The target, a DUF192 domain-containing protein from Verrucomicrobiota: MAVIGVLNMTNAMRFSVWICALFSAGALWAQTAAQPTLPTVKLTINGKALTAEVADDNTERATGLMFREKLAEDSGMLFVMPQVDEATFWMRNTLIPLSVAYIDPTGTILEIHEMKPRDETPIRSKFPYVAYALEMDKGWFEKKGILPGDRIIGLPAAPR

The starting design, a 94-residue minibinder: DESPYDISEEELEDFADKYESLSEEERLKMFMRIANHAIAKAKKQGIEVDVKTIKIEIFETPNGVFPHIMFKDKDGKRYLGILAGGKMVVGELD

Predicted complex (target, then binder):
């Protein structure tokens, strides 16, 4: 067996399994309008820059990009999950076509899914280790040549 | 347990807690054991692993140490093995 190791810097957190609260929390709240613009972060993937609003509490994640009529160029929303777990996303009340990247605690893109406006079919992650989700305009990742396995730089602290 | 590279699920669960106390040599041996486990799991899933393509990357983050075992099958399809929370998952990248 041939094994090659590369060490990167930073410390540990315990992983626990639970279903992302998007459905349970979102189902209890009445979402009737887009949320105000959230604080942003600059991210880089393979040298491609983007600006993402950061959704990092239950209300912000549950609302997401609902009722938004457009995204600015190279702009999206980064969901910081409540903990590292399986993720499930849907397009309830979402008017624009989006792509979602599921991202593990290292910033590695695990999966990229395309989602249709208003489609409430849940998109469940294949990997149970999602720490972030990044929503961009549909096709943005493909246009930039970004694939699963690519890493995101500039992420805020992963969930505990 | 008969092989120095076999690793139990209990050892995988303790990996993150144990990692900081291991010497550099012990860490290398542990990484090889984790990689062997990922490849064995891939083979059980019916993946014909191209052993020349196996690569391990270790990410030390504030939230944990996350081994990534990357490899291809004989057709060039890419796979990722991830150890987190003591559980190894091998999935296709796409």
């Amino acid at each position: 067996m041939a094994v090659i190791g590369v060490l990167n810097m930073t410390n540990a957190m315990r992983f626990s399994v639970w279903i992302c609260a998007l459905f349970s929390a979102g189902a209890l709240w009445a979402q009737t309008a887009a949320q105000p613009t959230l604080p942003t972060v600059k991210l880089t993937i393979n040298g491609k820059a983007l600006t993402a609003e950061v959704a990092d509490d239950n209300t912000e994640r549950a609302t997401g990009l609902m009722f938004r009529e457009k995204l600015a160029e190279d702009s999206g929303m980064l969901f910081v999950m409540p903990q590292v777990d399986e993720a499930t996303f849907w397009m309830r009340n979402t008017l624009i076509p989006l792509s979602v990247a599921y991202i593990d605690p290292t910033g590695t893109i695990l999966e990229i899914h395309e989602m249709k406006p208003r489609d409430e079919t849940p998109i469940r992650s294949k990997f149970p280790y999602v720490a972030y989700a990044l929503e961009m305009d549909k096709g943005w990742f493909e246009k930039k040549g970004i694939l699963p396995g690519d890493r995101i730089i500039g992420l805020p602290a992963a969930p505990r | 347990d008969e092989s120095p590279y076999d690793i139990s699920e209990e050892e995988l669960e303790d990996f993150a807690d144990k990692y900081e106390s291991l010497s550099e040599e012990e860490r290398l041996k542990m990484f090889m054991r984790i990689a062997n486990h990922a490849i064995a799991k891939a083979k059980k899933q019916g993946i014909e692993v191209d052993v020349k393509t196996i690569k391990i990357e270790i990410f030390e983050t504030p939230n944990g140490v996350f081994p990534h075992i990357m490899f291809k099958d004989k057709d060039g399809k890419r796979y990722l093995g991830i150890l987190a929370g003591g559980k190894m998952v091998v999935g296709e990248l796409d």

The site is a patch of target strands and loops, which the binder meets with its own four strands and their connecting loops. On one side, binder F59 lies against target T106 and R151, and F66 against P105 and T106, while H68 hydrogen-bonds to D104. On the other, binder I82, A84 and V89 cover the target's F127, P128 and Y129 loop. Around the edges, binder N63 bonds to the backbone of target A158, R78 and L93 meet P148, and D94 pairs with K126.

Nothing here has been measured: the structures and the binding outcomes are all predictions. Each step changes the incumbent, the best design so far, and is judged against it.

Step 1 is E60Q+E92R. Binder E60, in the first strand, has no lasting contact, and E92, in the fourth, grazes target K126 and F127. Predicted binding is essentially unchanged, so the starting design stays. The binder repositions, with Q60 still free and R92 just brushing F127. Even a charge reversal near K126 seems tolerated, which suggests these acids contribute little.

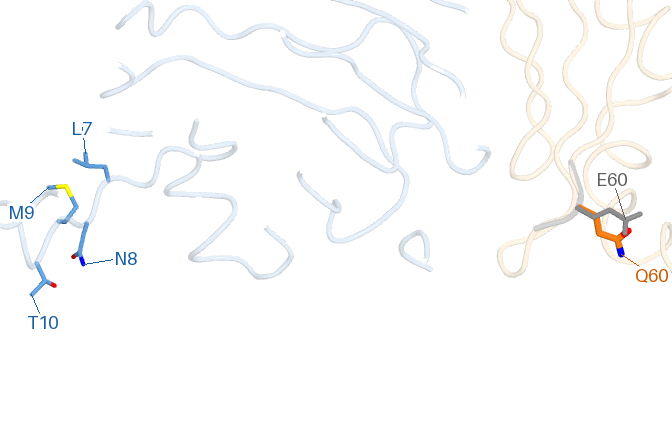
E60Q near target L7, N8, M9 and T10, with the old side chain in gray, the new one in orange and target residues in blue. Here and below, any dashes link polar atoms that lie close in one sampled model; some don't hold up in repeat predictions, and the text doesn't count them.

Step 2, Y19D+I58L, alters a residue in the binder's first helix and one in its first strand, neither engaged with the target. The model flags the pair as probably looser than the incumbent. The new residues make no contact either, though the binder sits differently. Replacing a helical tyrosine with aspartate may disturb the fold, but the interface offers no explanation.

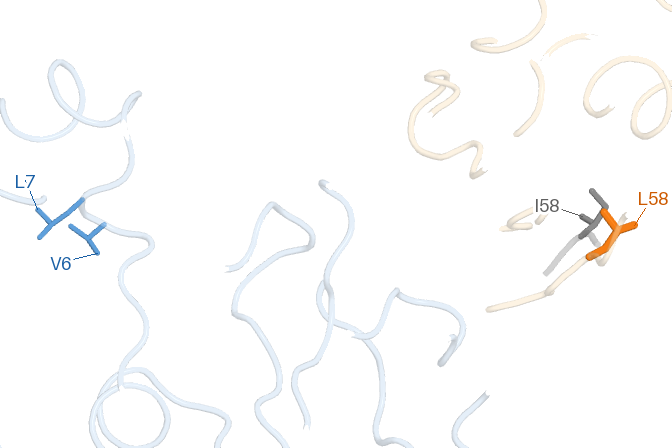
I58L, with target V6 and L7.

Step 3 is K87R, at a fourth-strand lysine with no regular partner on the target. Think of it as neutral for predicted binding; it is not kept. In a shifted arrangement, R87 makes a backbone hydrogen bond to target Y129, a kind of bond that needs no arginine and brings no evident gain here.

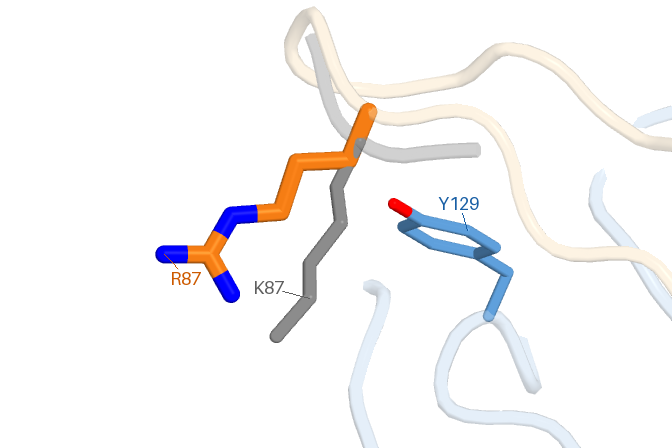
K87R, with target Y129.

Step 4 combines H68L+A84Y+G85L. Binder H68 bonds to target D104 and rests against T106 and T108, A84 touches Y129, and G85 is a loop residue clear of the target. Predicted binding is greatly weakened, and the model cannot place the binder reliably. Leucine cannot replace histidine's hydrogen bond, tyrosine may be too large for the alanine's space, and the loop may need glycine's flexibility. Any of these could be responsible.

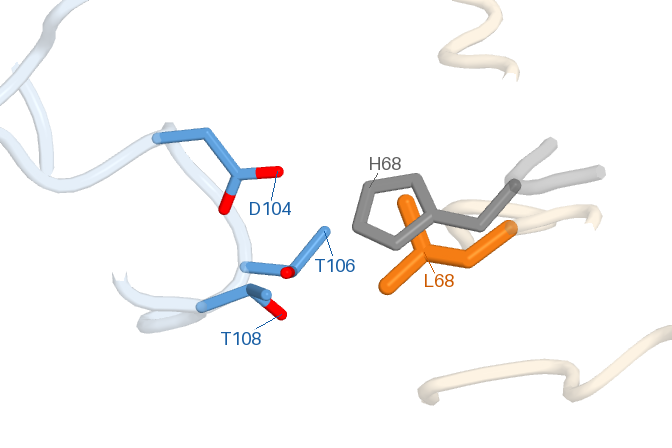
H68L, with target D104, T106 and T108.

Step 5 is N36D+V89L+E92S. Binder N36 is an unengaged helix residue, V89 lies across target F127, P128 and Y129, and E92 skims K126 and F127. This one comes out probably looser in the model. The binder moves, and S92 gains a backbone hydrogen bond to K126, but L89 keeps only P128, while D36 touches nothing. Losing hold of the aromatic rings is a plausible cost, although the changes are not separated.

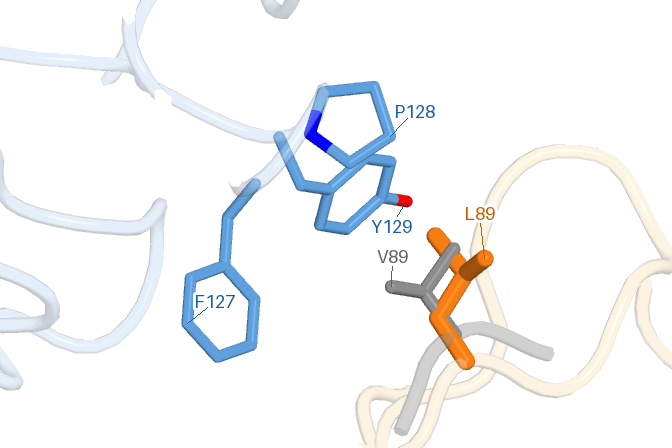
V89L, with target F127, P128 and Y129.

Step 6, K55G+E57I+D94E, changes two first-strand residues that make no contact and lengthens the terminal aspartate paired with target K126. It amounts to a predicted downgrade. E94 preserves the salt bridge, G55 and I57 stay unengaged, and as the binder resettles its H68 gains a hydrogen bond to target T106. These contacts do not explain the decline; perhaps glycine destabilizes the strand.

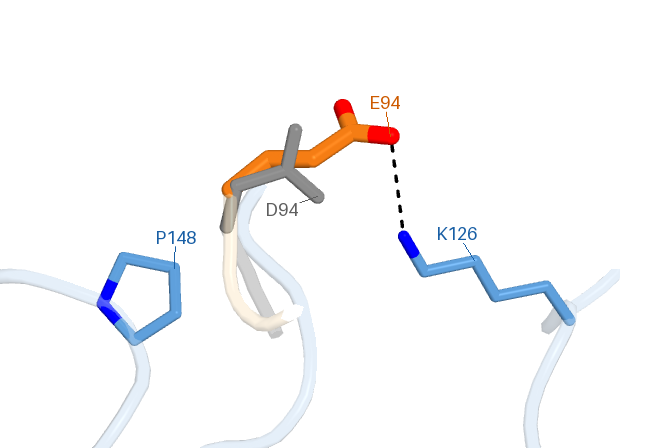
D94E, with target K126 and P148.

Step 7 is N63L+F66Y+L80V. Binder N63 bonds to the backbone of target A158, F66 covers P105 and T106, and L80 lightly touches L110 and F127. The computed call is much weaker binding, with no trustworthy arrangement of the complex. The changes remove a hydrogen-bonding amide, add a hydroxyl to a ring at the interface and shorten a hydrophobic side chain, and their effects cannot be told apart.

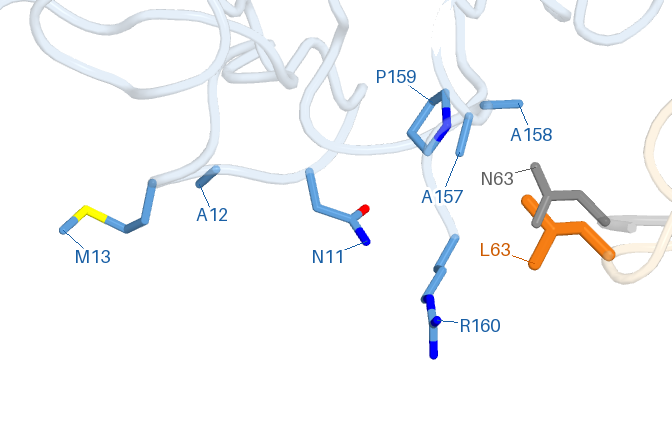
N63L, with target A157 through R160 and N11 through M13.

Step 8 brings I58L+E60A+L93S. Of the original binder residues, only L93 has a target partner, P148. The model flags this as probably far looser, and finds no dependable placement. Serine would give up the nonpolar contact with the proline ring, a reasonable suspect, though I58L was also part of the decline in step 2.

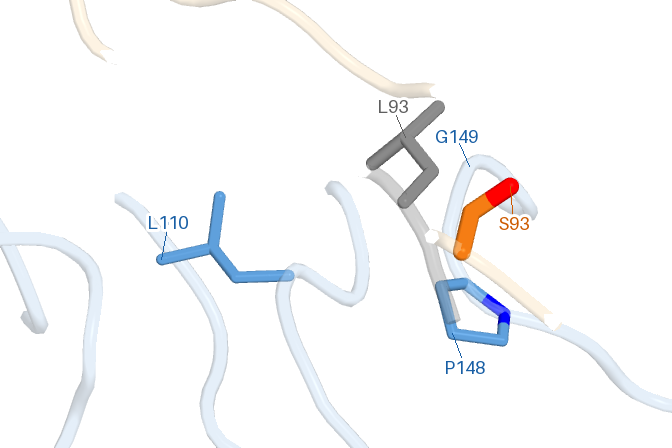
L93S, with target L110, P148 and G149.

Step 9 is E60P+G64L+F66L. Binder E60 and the loop residue G64 are free of the target, while F66 sits against its P105 and T106. Count it as a downgrade to predicted binding. The binder shifts, L66 retains T106 but loses P105, and N63 lets go of the target's A158 backbone. P60 and L64 add no contact. The smaller side chain at 66 may matter, as may strain from putting proline in a strand and removing a loop glycine.

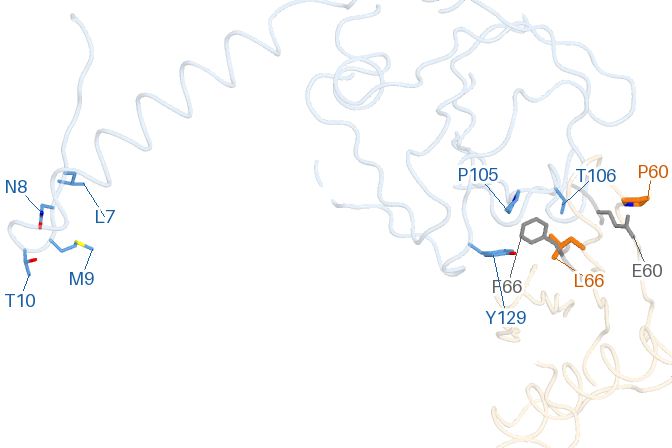
F66L and E60P, with target P105, T106, Y129 and L7 through T10.

Step 10 is I39V+E57D+V89F. Binder I39, in the second helix, and E57 have no target partners; V89 spans F127, P128 and Y129. Predicted binding improves, and this becomes the incumbent. In the adjusted complex, F89 lies against target K126, F127 and P128, while V39 and D57 remain unengaged. A broad ring should suit this aromatic and proline surface, making V89F the likeliest contributor, though it is not tested alone.

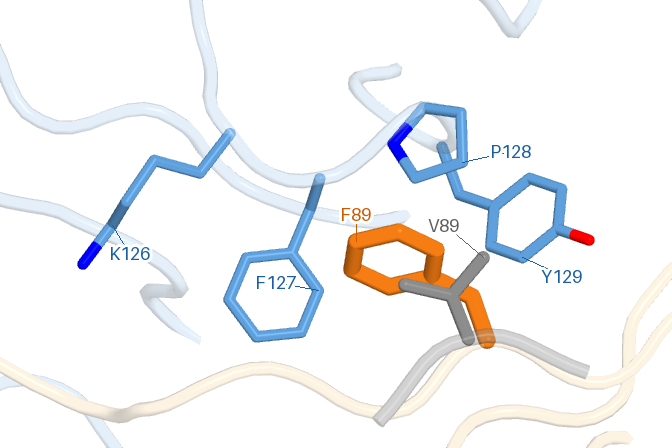
V89F, with target K126, F127, P128 and Y129.

Step 11, P62D+N63D, puts two acids in the loop after the binder's first strand. P62 has no contact, and N63 now bonds to the backbone of target A158 and P159. The prediction is probably looser than the incumbent. Neither aspartate engages, and target K126 loses both its backbone bond with binder E92 and its salt bridge with D94. Aspartate cannot donate a hydrogen bond as asparagine does, which may explain the loop's release.

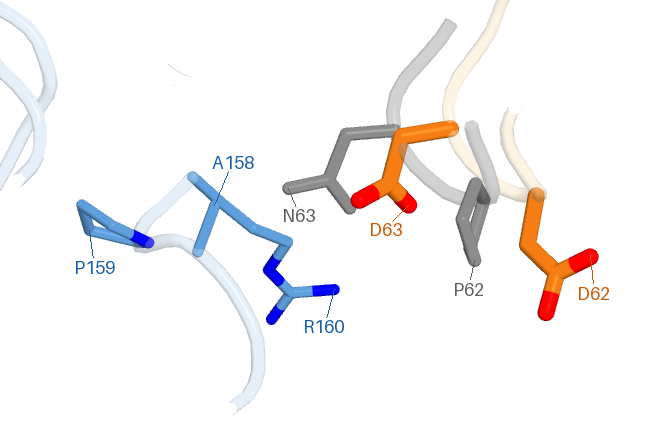
P62D and N63D, with target A158, P159 and R160.

Step 12 is F59M+N63D, replacing the binder ring that rests on target T106 and R151 and the amide bonded to A158 and P159. Read it as a predicted downgrade. M59 keeps the same partners, but D63 only grazes A158, and binder D94 parts from target K126. New contacts from binder T61 and H68 to T106, and from F89 to Y129, evidently do not compensate.

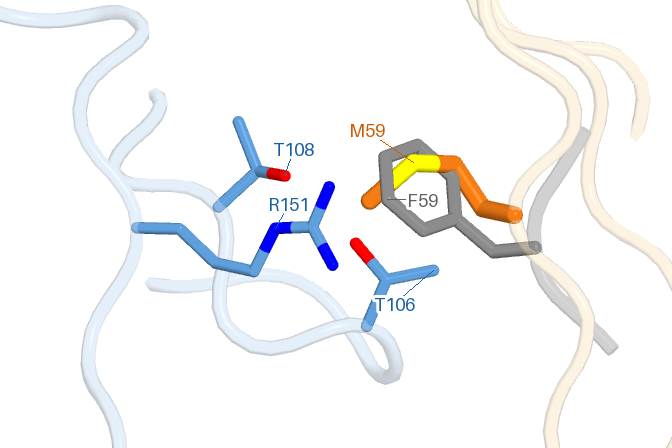
F59M, with target T106, T108 and R151.

Step 13 takes N63D alone, at the asparagine holding the target's A158 and P159 backbone. Computed binding is weakened. D63 forms a salt bridge with target R160, but the backbone bonds go, as does binder D94's pairing with K126. In this setting the new charge pair apparently does not repay those losses. N63D could therefore account for the previous two declines, leaving F59M's own effect uncertain.

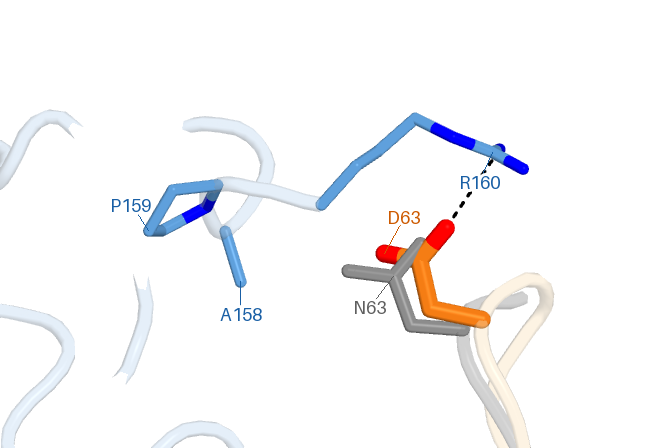
N63D, with target A158, P159 and R160.

Step 14 is P67V, at a second-strand proline that has no target contact but lies between the binder's F66 and H68. The model flags it as probably tighter, and it becomes the incumbent. V67 makes no contact itself. Binder T61 now meets target P105, and F66 and F89 both reach Y129, although N63 loses its bond to A158, and A84 and K87 lose backbone bonds to Y129. Valine favors strands and restores a backbone NH, so it probably works indirectly, letting the sheet present its side chains better.

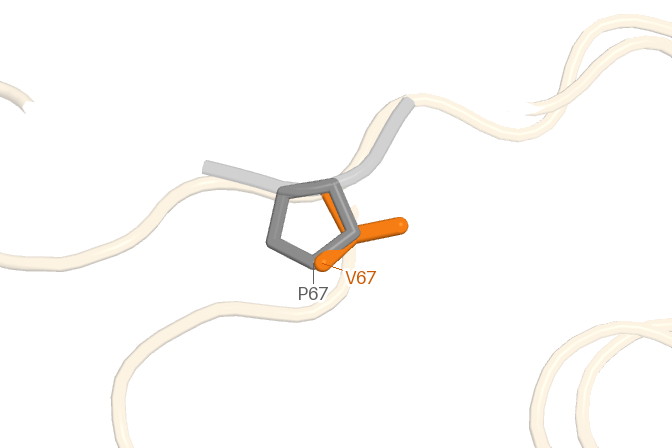
P67V, with no target residue close enough to be drawn.

Step 15, L93V, shortens the binder leucine lying against target P148. Think of it as a downgrade to predicted binding. V93 touches F127 instead, and binder E92 regains its backbone bond to K126. Leucine's reach to the proline seems worth more than either, which also fits the result with L93S in step 8.

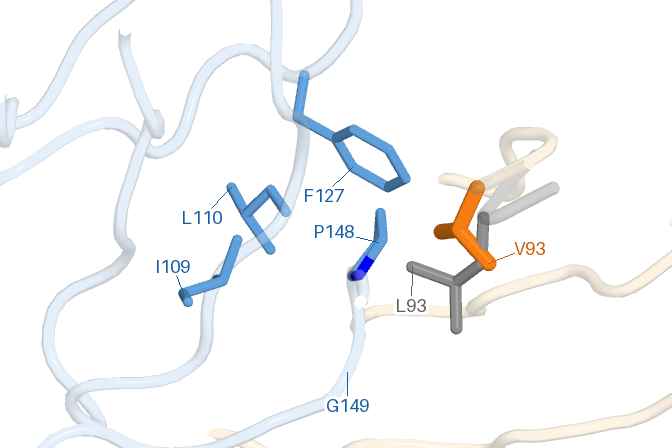
L93V, with target F127, P148, G149, I109 and L110.

Step 16 applies P62D+N63D to the incumbent carrying V67. Binder P62 is still free, while N63 now touches target P105 and bonds to the backbone of P159. Predicted binding improves, and both changes are kept. D63 nestles against target V84, P105 and R160 and forms a salt bridge with that arginine; D62 brushes A157, and T61 adds T106. The same pair fared worse in step 11, and the backgrounds differ only by P67V. That change probably positions the loop so that D63 can combine charge pairing with close packing, though D62's share is unresolved.

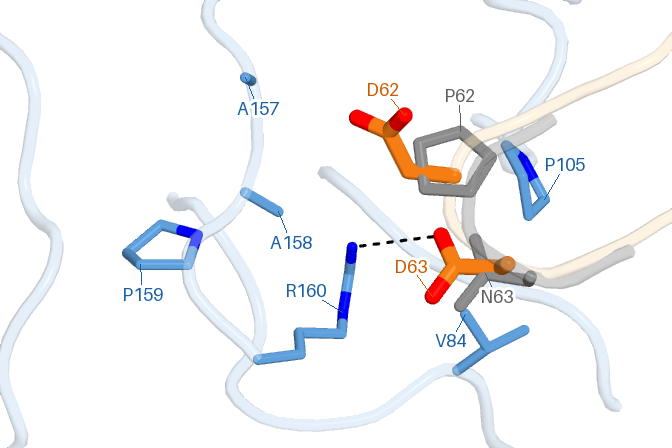
P62D and N63D, with target V84, P105 and A157 through R160.

Step 17 is M70Q+F89M+G91Y. Binder M70 skims target G149, F89 covers F127, P128 and Y129, and G91 just reaches F127. The prediction is probably far looser than the incumbent. The binder moves, Q70 has no partner, and M89 keeps P128 and Y129 but yields F127 to Y91. The ring at 91 apparently cannot stand in for the one at 89, though its bulk or the polar Q70 may also hurt.

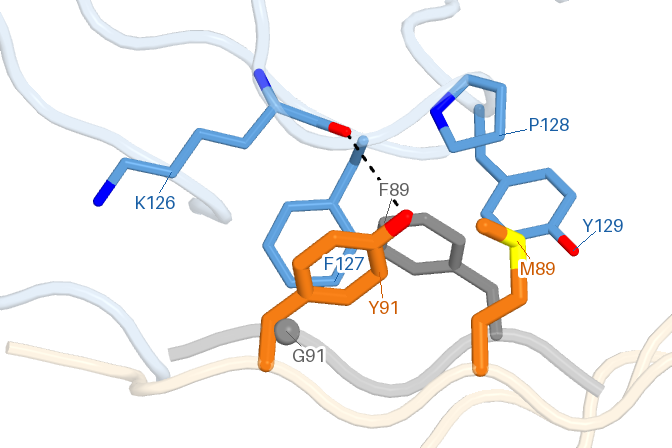
F89M and G91Y, with target K126, F127, P128 and Y129.

Step 18, F59A+F89Q, removes the binder rings facing target T106 and R151 on one side and F127, P128 and Y129 on the other. It is a large predicted downgrade. A59 loses R151, Q89 loses F127, and D63 comes away from target V84, P105 and R160. Binder D57 picks up a salt bridge with R151, M70 meets G149 and A84 meets Y129, but these seem poor replacements for broad aromatic contact. Neither change can be blamed alone.

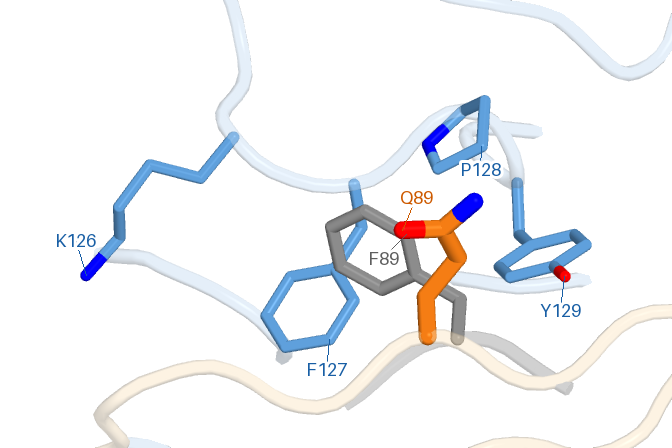
F89Q, with target K126, F127, P128 and Y129.

The best design overall is the one from step 16, carrying I39V+E57D+P62D+N63D+P67V+V89F. It is predicted to bind far better than the start, with a confidently modelled interface.

Its sequence is: DESPYDISEEELEDFADKYESLSEEERLKMFMRIANHAVAKAKKQGIEVDVKTIKIDIFETDDGVFVHIMFKDKDGKRYLGILAGGKMFVGELD

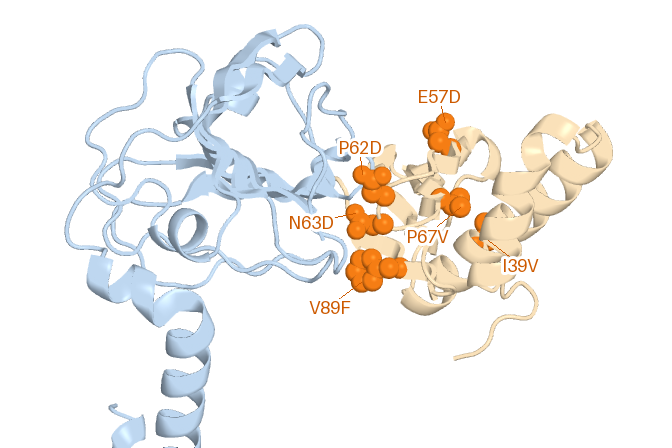
The whole final complex, with the target in pale blue, the binder in pale orange and the side chains that differ from the start as orange spheres.

The predictions favor a binder that lays hydrophobic side chains over two areas of this target. Against target F127, P128 and Y129, they favor phenylalanine at binder 89, supported by L80 and I82. Leucine, methionine and glutamine at 89 all lose F127 and appear in designs predicted to be weaker, always alongside other changes. Around target P105, T106 and R151, the best design uses F59, T61 and F66, with H68 hydrogen-bonding to D104. At target P148, it keeps R78's bond to the backbone and leucine at 93, where even valine falls short.

The predictions also favor valine over proline at binder 67 and, with that valine present, aspartates at 62 and 63, the latter pairing with target R160. They argue against installing those acids while P67 remains, against shrinking the side chains that cover the target's prolines and aromatic rings, and against trading that coverage for an extra hydrogen bond or salt bridge.